The target is an Fe2OG dioxygenase domain-containing protein from Symbiodinium.

Target sequence: MPAFQAHLPFVQPLLDAMVRPECNCFFLTFLGARPDGQRYHTDNYFENFCGGSRASDLVTVAYLEADEAMVGGELVVLKVSASEVGPIRHGCEAPEQVLQVVRPSPGMVVDFDGQLLHGVRAFQGPTQRVSAVLEQCRLQHQIARKTPRFSVFCQRSNEELILA

Starting nanobody, numbered sequentially along the chain: QVQLQESGGGLVQPGGSLRLSCIASGRTFSTYYMGWFRQVPGKERTFVSGITGSGVFTYYVNSVKGRFTISRDRAKNTVYLQMNSLKPEDTAVYYCAATDLLTLKYYWGQGTQVTVSS

Folding the sequences together gives this model.
């Protein structure tokens, strides 16, 4: 079981920097660079515990590694929620719909409302990018009691580690 | 094949200083989260300090904050732990660790002994 002990100390500084005290359940994902980017969506891990649709209350992104010479790959957060509009493609959003465009830089930490649509623009060529994405929720007490307080997902291993 | 090799341990008086080094070989670890753990015989290995691939995020267990400084030289694939104001309770075998956070695979060194005693 040494792997579990090693995971906790390495993730703790990220949790200390990202966790908000008004939230009580947390899902941490480590993501590498994706050349195709990511379509506009919301992060909905906690709907697994809520018996229905449930976007996260807050999403926090920490860029652990980012190639500053990368072209593309921006995080884009829209002013609209998934319930207000149908699917939107990158480049088809109206300018007034854009809330935030983030060009990744090492050490950058960004918070945004988890109810809002967000995506990642495509980029070209190989790059070194690693981000930590924390979905945060304030679940009702009865749901929170049956929900793991901390869960960690590794994209390439396709494994979920429950940290309790 | 991936290998981590620690060096720089030894015997030192309380209040003294040591600098540990961990050299990675077999592949580039420039994006790996790296750090130091320590172990006293009969007890489980515990976290001391960690640093991200870029060097921007660092973390320390509370008992070493202000006394220990982690750093890295990405060109040399080396991580350092500067240990100042050493105390007898810092006596342990110190292990270097590296992890690719995308796979959560860990690599461990063989350890280097640090002994703080008068």

All structures and outcomes described here are computational predictions, not measurements.

## Candidate 1

With Tyr33His+Ser54Arg+Tyr59Lys, predicted binding comes out weaker than for the running best, which is the starting design. The edits replace a tyrosine in the binder's CDR1 loop and add positive charge to CDR2. Neither design has a reliable placement on the target, so contacts cannot explain the loss.

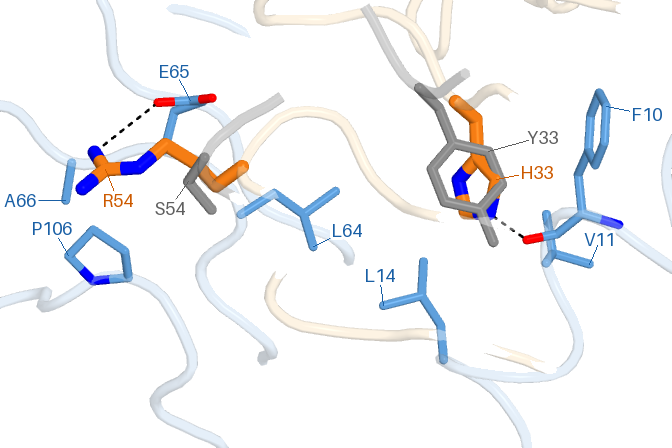
Ser54Arg and Tyr33His near target Phe10, Leu64 and Glu65, with old side chains gray, new ones orange and target residues blue. Only one of the repeated predictions is pictured each time, with dashes for its possible hydrogen bonds; only those that persist from model to model count as bonds in the text.

## Candidate 2

Tyr106Lys registers no predicted change from the running best. A flexible, charged side chain replaces a ring in CDR3 but finds no lasting partner on the target. The edit is not kept.

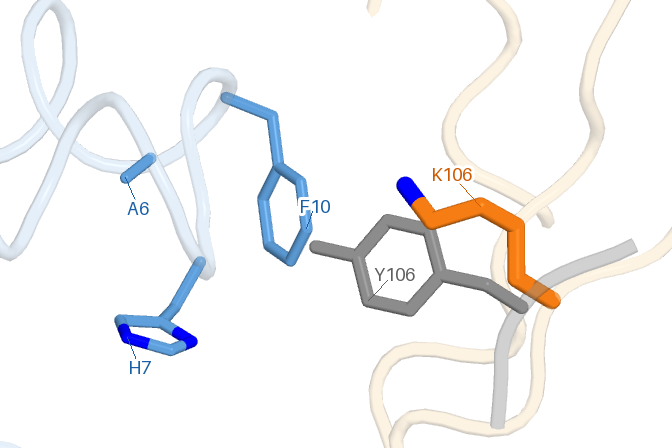
Tyr106Lys with target Ala6, His7 and Phe10.

## Candidate 3

The computed outcome of Thr31Ser+Tyr33Val+Asp100Asn is no real change in binding. In CDR1, Val33 rests against target Phe10, while Ser31 and CDR3's Asn100 make no consistent contact. Valine is a reasonable partner for an aromatic ring, but the set brings no advantage and is dropped.

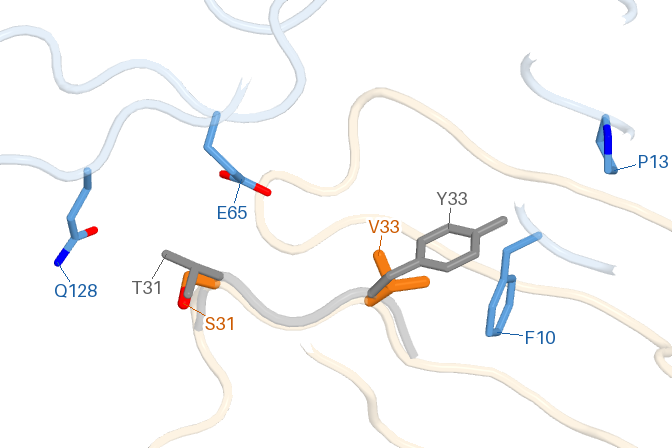
Thr31Ser and Tyr33Val with target Phe10, Pro13, Glu65 and Gln128.

## Candidate 4

Gly35Asp+Asp100Tyr yields a binder predicted to grip the target less firmly than the running best. A negative charge appears at the end of CDR1, and another gives way to a ring in CDR3. The binding arrangement is uncertain both before and after, which leaves the cause open.

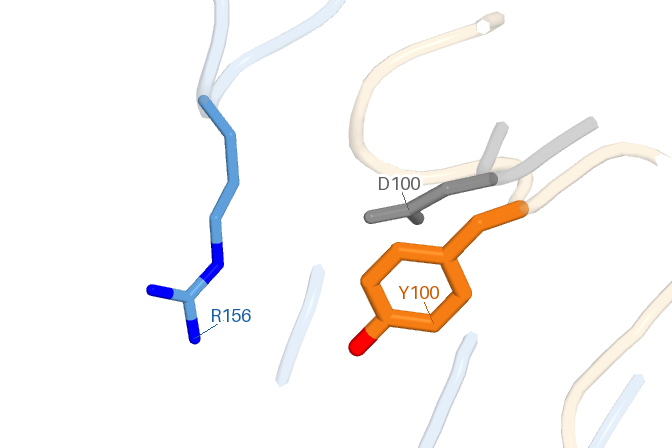
Asp100Tyr with target Arg156.

## Candidate 5

Under Gly53Lys+Thr103Val, the interface is expected to become weaker. CDR2 trades a flexible glycine for a long, charged residue, and CDR3 loses a hydroxyl. Again, there is no dependable complex from which to read a reason.

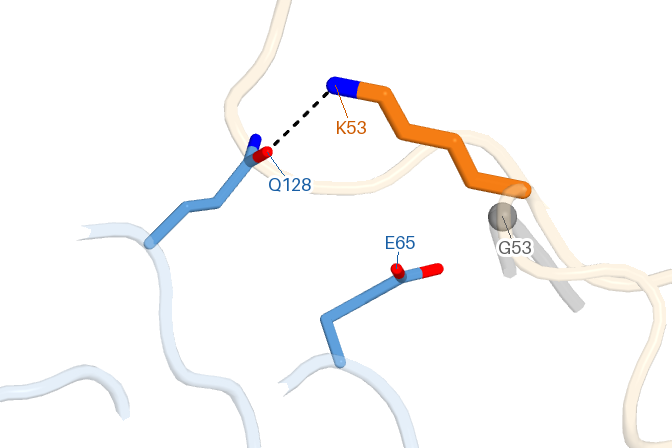
Gly53Lys with target Glu65 and Gln128.

## Candidate 6

With Tyr59Trp, modelled binding comes out about equal to the running best. The larger CDR2 ring lies against Pro13 and Leu14 on a target helix. These nonpolar partners suit tryptophan, yet no benefit follows, and the starting design stays.

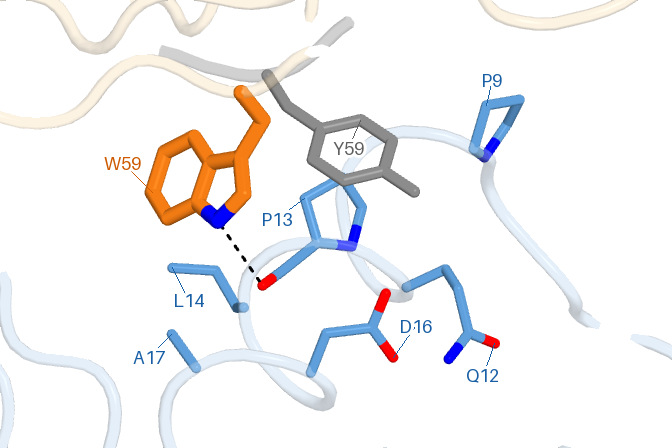
Tyr59Trp with target Pro13 and Leu14.

## Candidate 7

Ser54Phe is a predicted regression from the running best. A small hydrogen-bonding side chain in CDR2 becomes a bulky hydrophobic one. Size or polarity could matter, but neither design settles clearly enough on the target to tell.

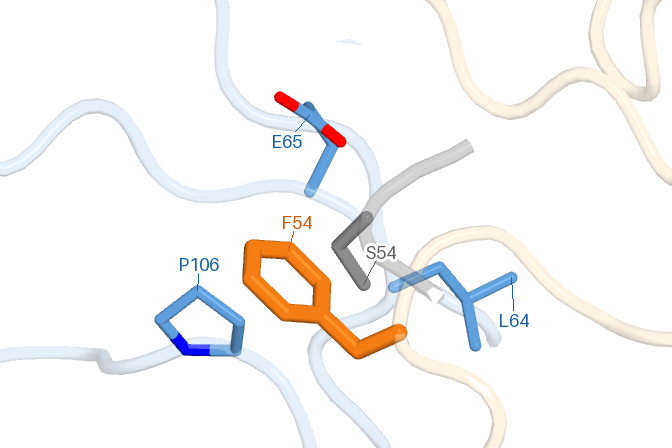
Ser54Phe with target Leu64, Glu65 and Pro106.

## Candidate 8

The outcome of Tyr59Gln is a predicted gain in binding. The binder now takes up a defined position, with Gln59 of CDR2 against target Pro13. Tryptophan also reaches Pro13 without helping, so that contact alone is no explanation, though a slimmer, polar side chain may fit better beside the helix. The edit is carried forward.

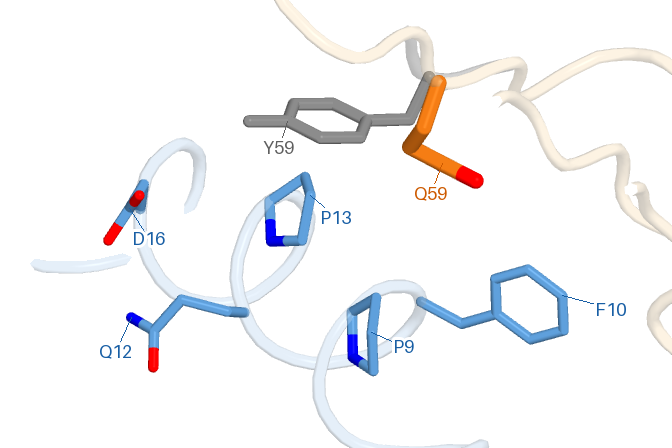
Tyr59Gln with target Gln12, Pro13 and Asp16.

## Candidate 9

Thr99Leu yields a binder expected to hold the target about as firmly as the running best. Both side chains at this CDR3 position meet target Phe10, while binder Tyr106 loses its hydrogen bond to the backbone of target His7. Extra hydrophobic surface may offset that loss. The running best keeps Thr99.

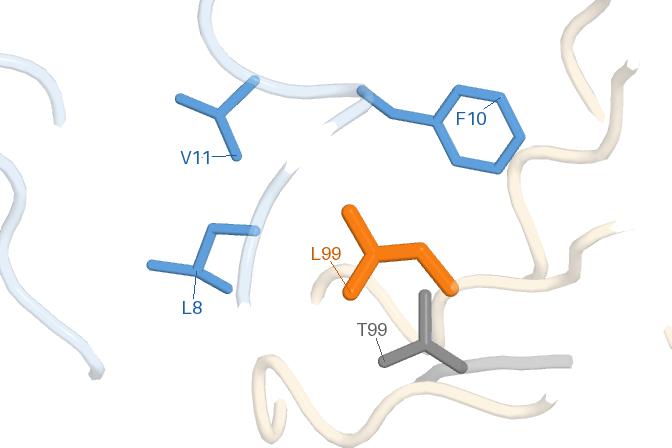
Thr99Leu with target Leu8, Phe10 and Val11.

## Candidate 10

Under Ser30Phe+Val56Gly+Tyr106Ser, the modelled interface becomes much stronger. In CDR1, Ser30 has no stable partner, whereas phenylalanine reaches target Glu65, Gln128 and Val130. In CDR2, Val56 sits against target Pro106 and Gly107, while glycine only grazes that proline. In CDR3, Ser106 preserves the hydrogen bond to the backbone of target His7 but leans on Pro9 instead of His7 and Phe10.

Elsewhere, binder Thr31 gains target Val130, and framework Phe37 and Arg45 engage target Gln5. Binder Ser54 loses its bond to the target's Leu64 backbone, and binder Thr99 and Leu102 ease away from target Phe10 and Val130, respectively. The new ring's packing is a plausible contributor, but the edits are not tested separately. All three enter the running best.

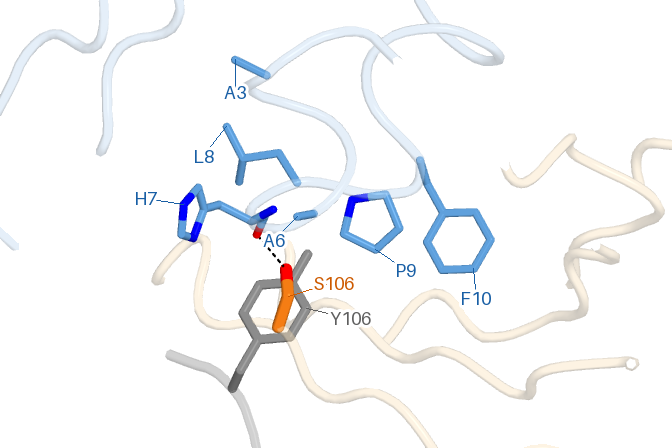
Tyr106Ser with target His7, Pro9 and Phe10.

## Candidate 11

With Tyr33Ile, predicted binding comes out level with the running best. Isoleucine maintains this CDR1 position's contact with target Phe10, and binder Thr52 gains a hydrogen bond to the backbone of target Leu64. A nonaromatic hydrophobe seems sufficient in this setting, but Tyr33 stays.

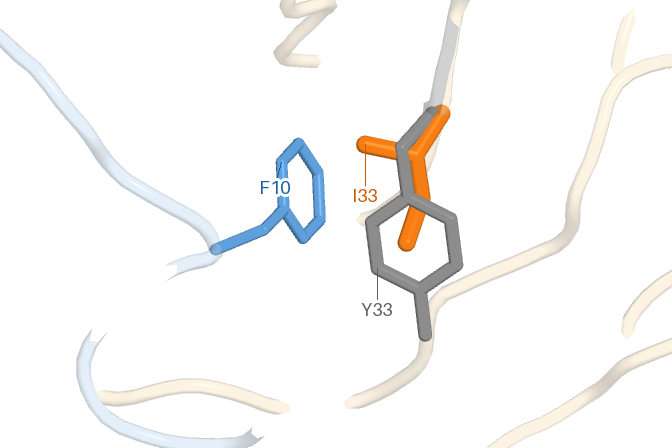
Tyr33Ile with target Phe10.

## Candidate 12

Gly35Lys marks a large computed regression from the running best. The CDR1 glycine just brushes target Phe10, and with lysine the binder no longer has a reliable placement. There is probably little room for a long, charged side chain so close to that ring.

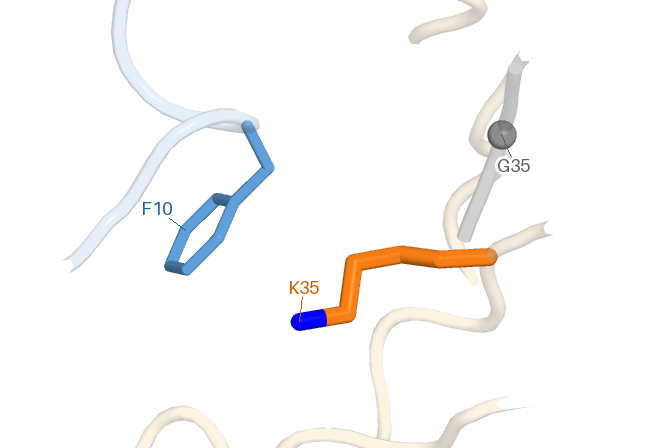
Gly35Lys with target Phe10.

## Candidate 13

The predicted outcome of Phe57Tyr+Thr99Leu is a gain in binding. In CDR2, Tyr57 retains target Leu64 and Gly107 but gives up Leu14, which binder Tyr33 now reaches. In CDR3, Thr99 only skims target Pro9 and Phe10, whereas leucine nestles against Leu8 and Pro9, a good hydrophobic match.

Thr99Leu alone is neutral in candidate 9, so the gain may come from Tyr57, from the pairing, or from leucine's altered surroundings. Both edits are carried forward.

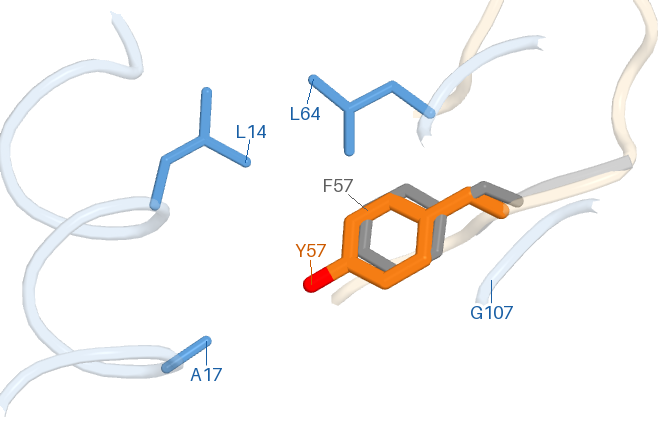
Phe57Tyr with target Leu14, Leu64 and Gly107.

## Candidate 14

Leu101Ala+Leu104Lys yields a binder predicted to grip far less firmly than the running best. In CDR3, Leu101 covers the target's Phe30 and Val130, and Leu104 meets the target's Leu8, Phe30 and Cys154. After the edits, no well-defined complex remains. Shrinking one leucine and replacing the other with a charge likely spoils the fit to this nonpolar patch, although their shares cannot be separated.

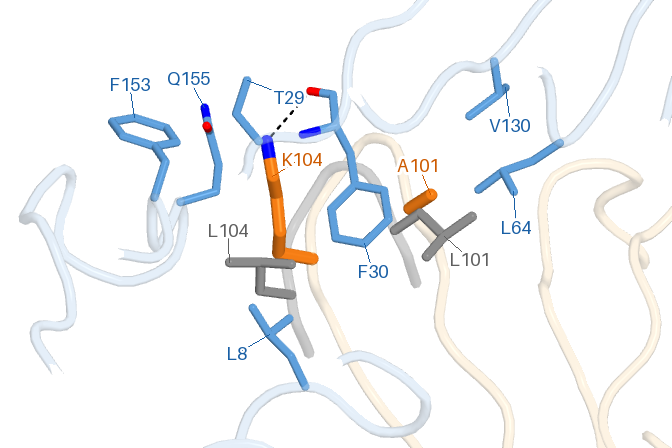
Leu101Ala and Leu104Lys with target Leu8, Phe30 and Val130.

## Candidate 15

Under Tyr33Ile+Ser54Gly, the interface is expected to become much weaker. In CDR1, Ile33 keeps target Phe10 but loses Leu14. In CDR2, Gly54 keeps a backbone hydrogen bond to target Glu65 but lacks the one made by serine's hydroxyl. Binder Thr52 and Gly55 pick up Glu65 as binder Phe30 and Gly53 release it, and binder Leu104 leaves target Leu8.

The neutral result of Tyr33Ile in candidate 11 casts suspicion on Ser54Gly. However, Tyr33 has since acquired its Leu14 contact, so either edit may be costly.

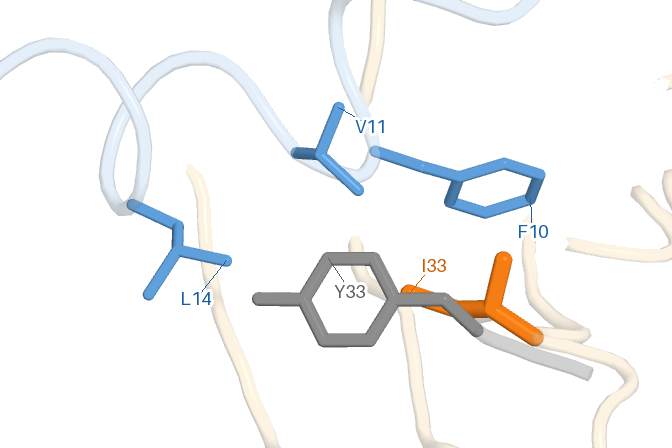
Tyr33Ile with target Phe10, Val11 and Leu14.

## Candidate 16

With Met34Ile+Ser54Tyr+Leu101Val, computed binding comes out far weaker than for the running best. CDR1 position 34 hardly reaches target Phe10 in either form. In CDR2, Tyr54 lies along target Glu65 and Gln128 and keeps its backbone bond to Glu65, but the side-chain bond disappears. In CDR3, the shorter Val101 holds target Phe30 and loses Val130.

Binder Thr31 also loses target Val130, while binder Leu104 gains target Leu161. The missing hydrogen bond and the poorer coverage of Val130 are both plausible causes.

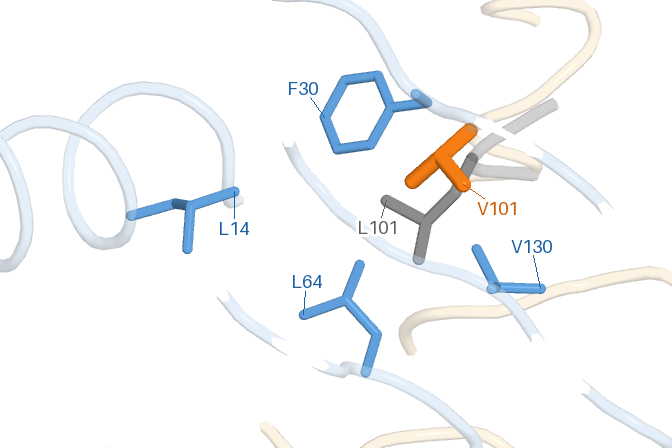
Leu101Val with target Phe30, Leu64 and Val130.

## Candidate 17

Tyr33Ala+Gln59Tyr is a large predicted step back from the running best. In CDR1, alanine still meets target Phe10 but falls short of Leu14. In CDR2, the restored tyrosine rests on target Pro13 without the hydrogen bond that glutamine makes to its backbone. This agrees with candidate 8's preference for glutamine, though the smaller residue at 33 may also contribute.

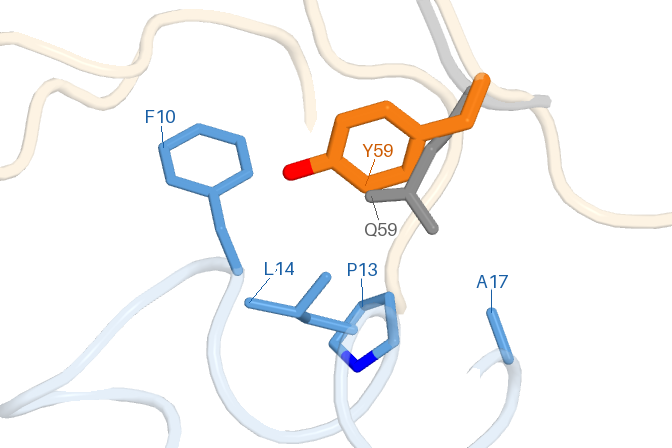
Gln59Tyr with target Phe10, Pro13 and Leu14.

## What the predictions favor

The best design overall is candidate 13, which carries Ser30Phe+Val56Gly+Phe57Tyr+Tyr59Gln+Thr99Leu+Tyr106Ser. Its interface is modelled with confidence, and it is predicted to bind far better than the start.

Final sequence: QVQLQESGGGLVQPGGSLRLSCIASGRTFFTYYMGWFRQVPGKERTFVSGITGSGGYTQYVNSVKGRFTISRDRAKNTVYLQMNSLKPEDTAVYYCAALDLLTLKSYWGQGTQVTVSS

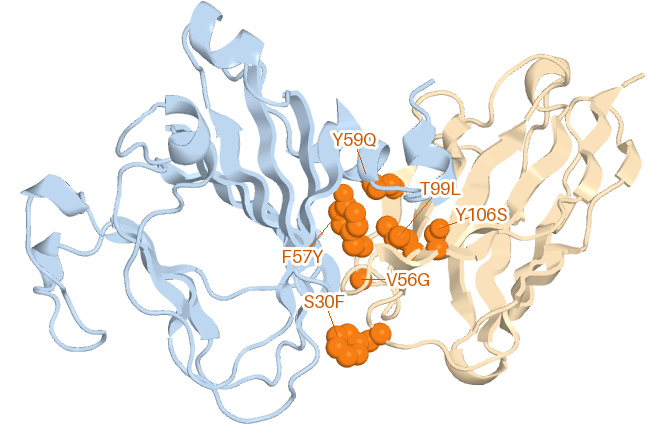
The final complex, with the target pale blue, the binder pale orange and side chains that differ from the start as orange spheres.

The predictions favor hydrophobic coverage of two areas. Along the target's N-terminal stretch, from Leu8 to Leu14, the binder supplies Tyr33, Ala97 and Leu99, together with framework Phe37, Phe47 and Trp108. On the target strands bearing Phe30, Val130 and Cys154, it places Leu101 and Leu104, supported by Leu102, Thr31 and its own Phe30. Binder Tyr57 adds a ring against target Leu64 and Gly107.

They also favor modestly sized polar side chains where hydrogen bonds are available: binder Ser54 to target Glu65, binder Gln59 to the backbone of target Pro13, and binder Ser106 to the backbone of target His7. Of the retained edits, only Tyr59Gln shows a predicted benefit on its own, and the others succeed in groups.

In the binder, the predictions argue against replacing Gly35 with a charged residue, giving up serine at 54, or returning to a ring at 59. Shortening Leu101, putting a charge at 104 and trimming Tyr33 once it reaches target Leu14 also look unfavorable, although that evidence comes only from combined edits.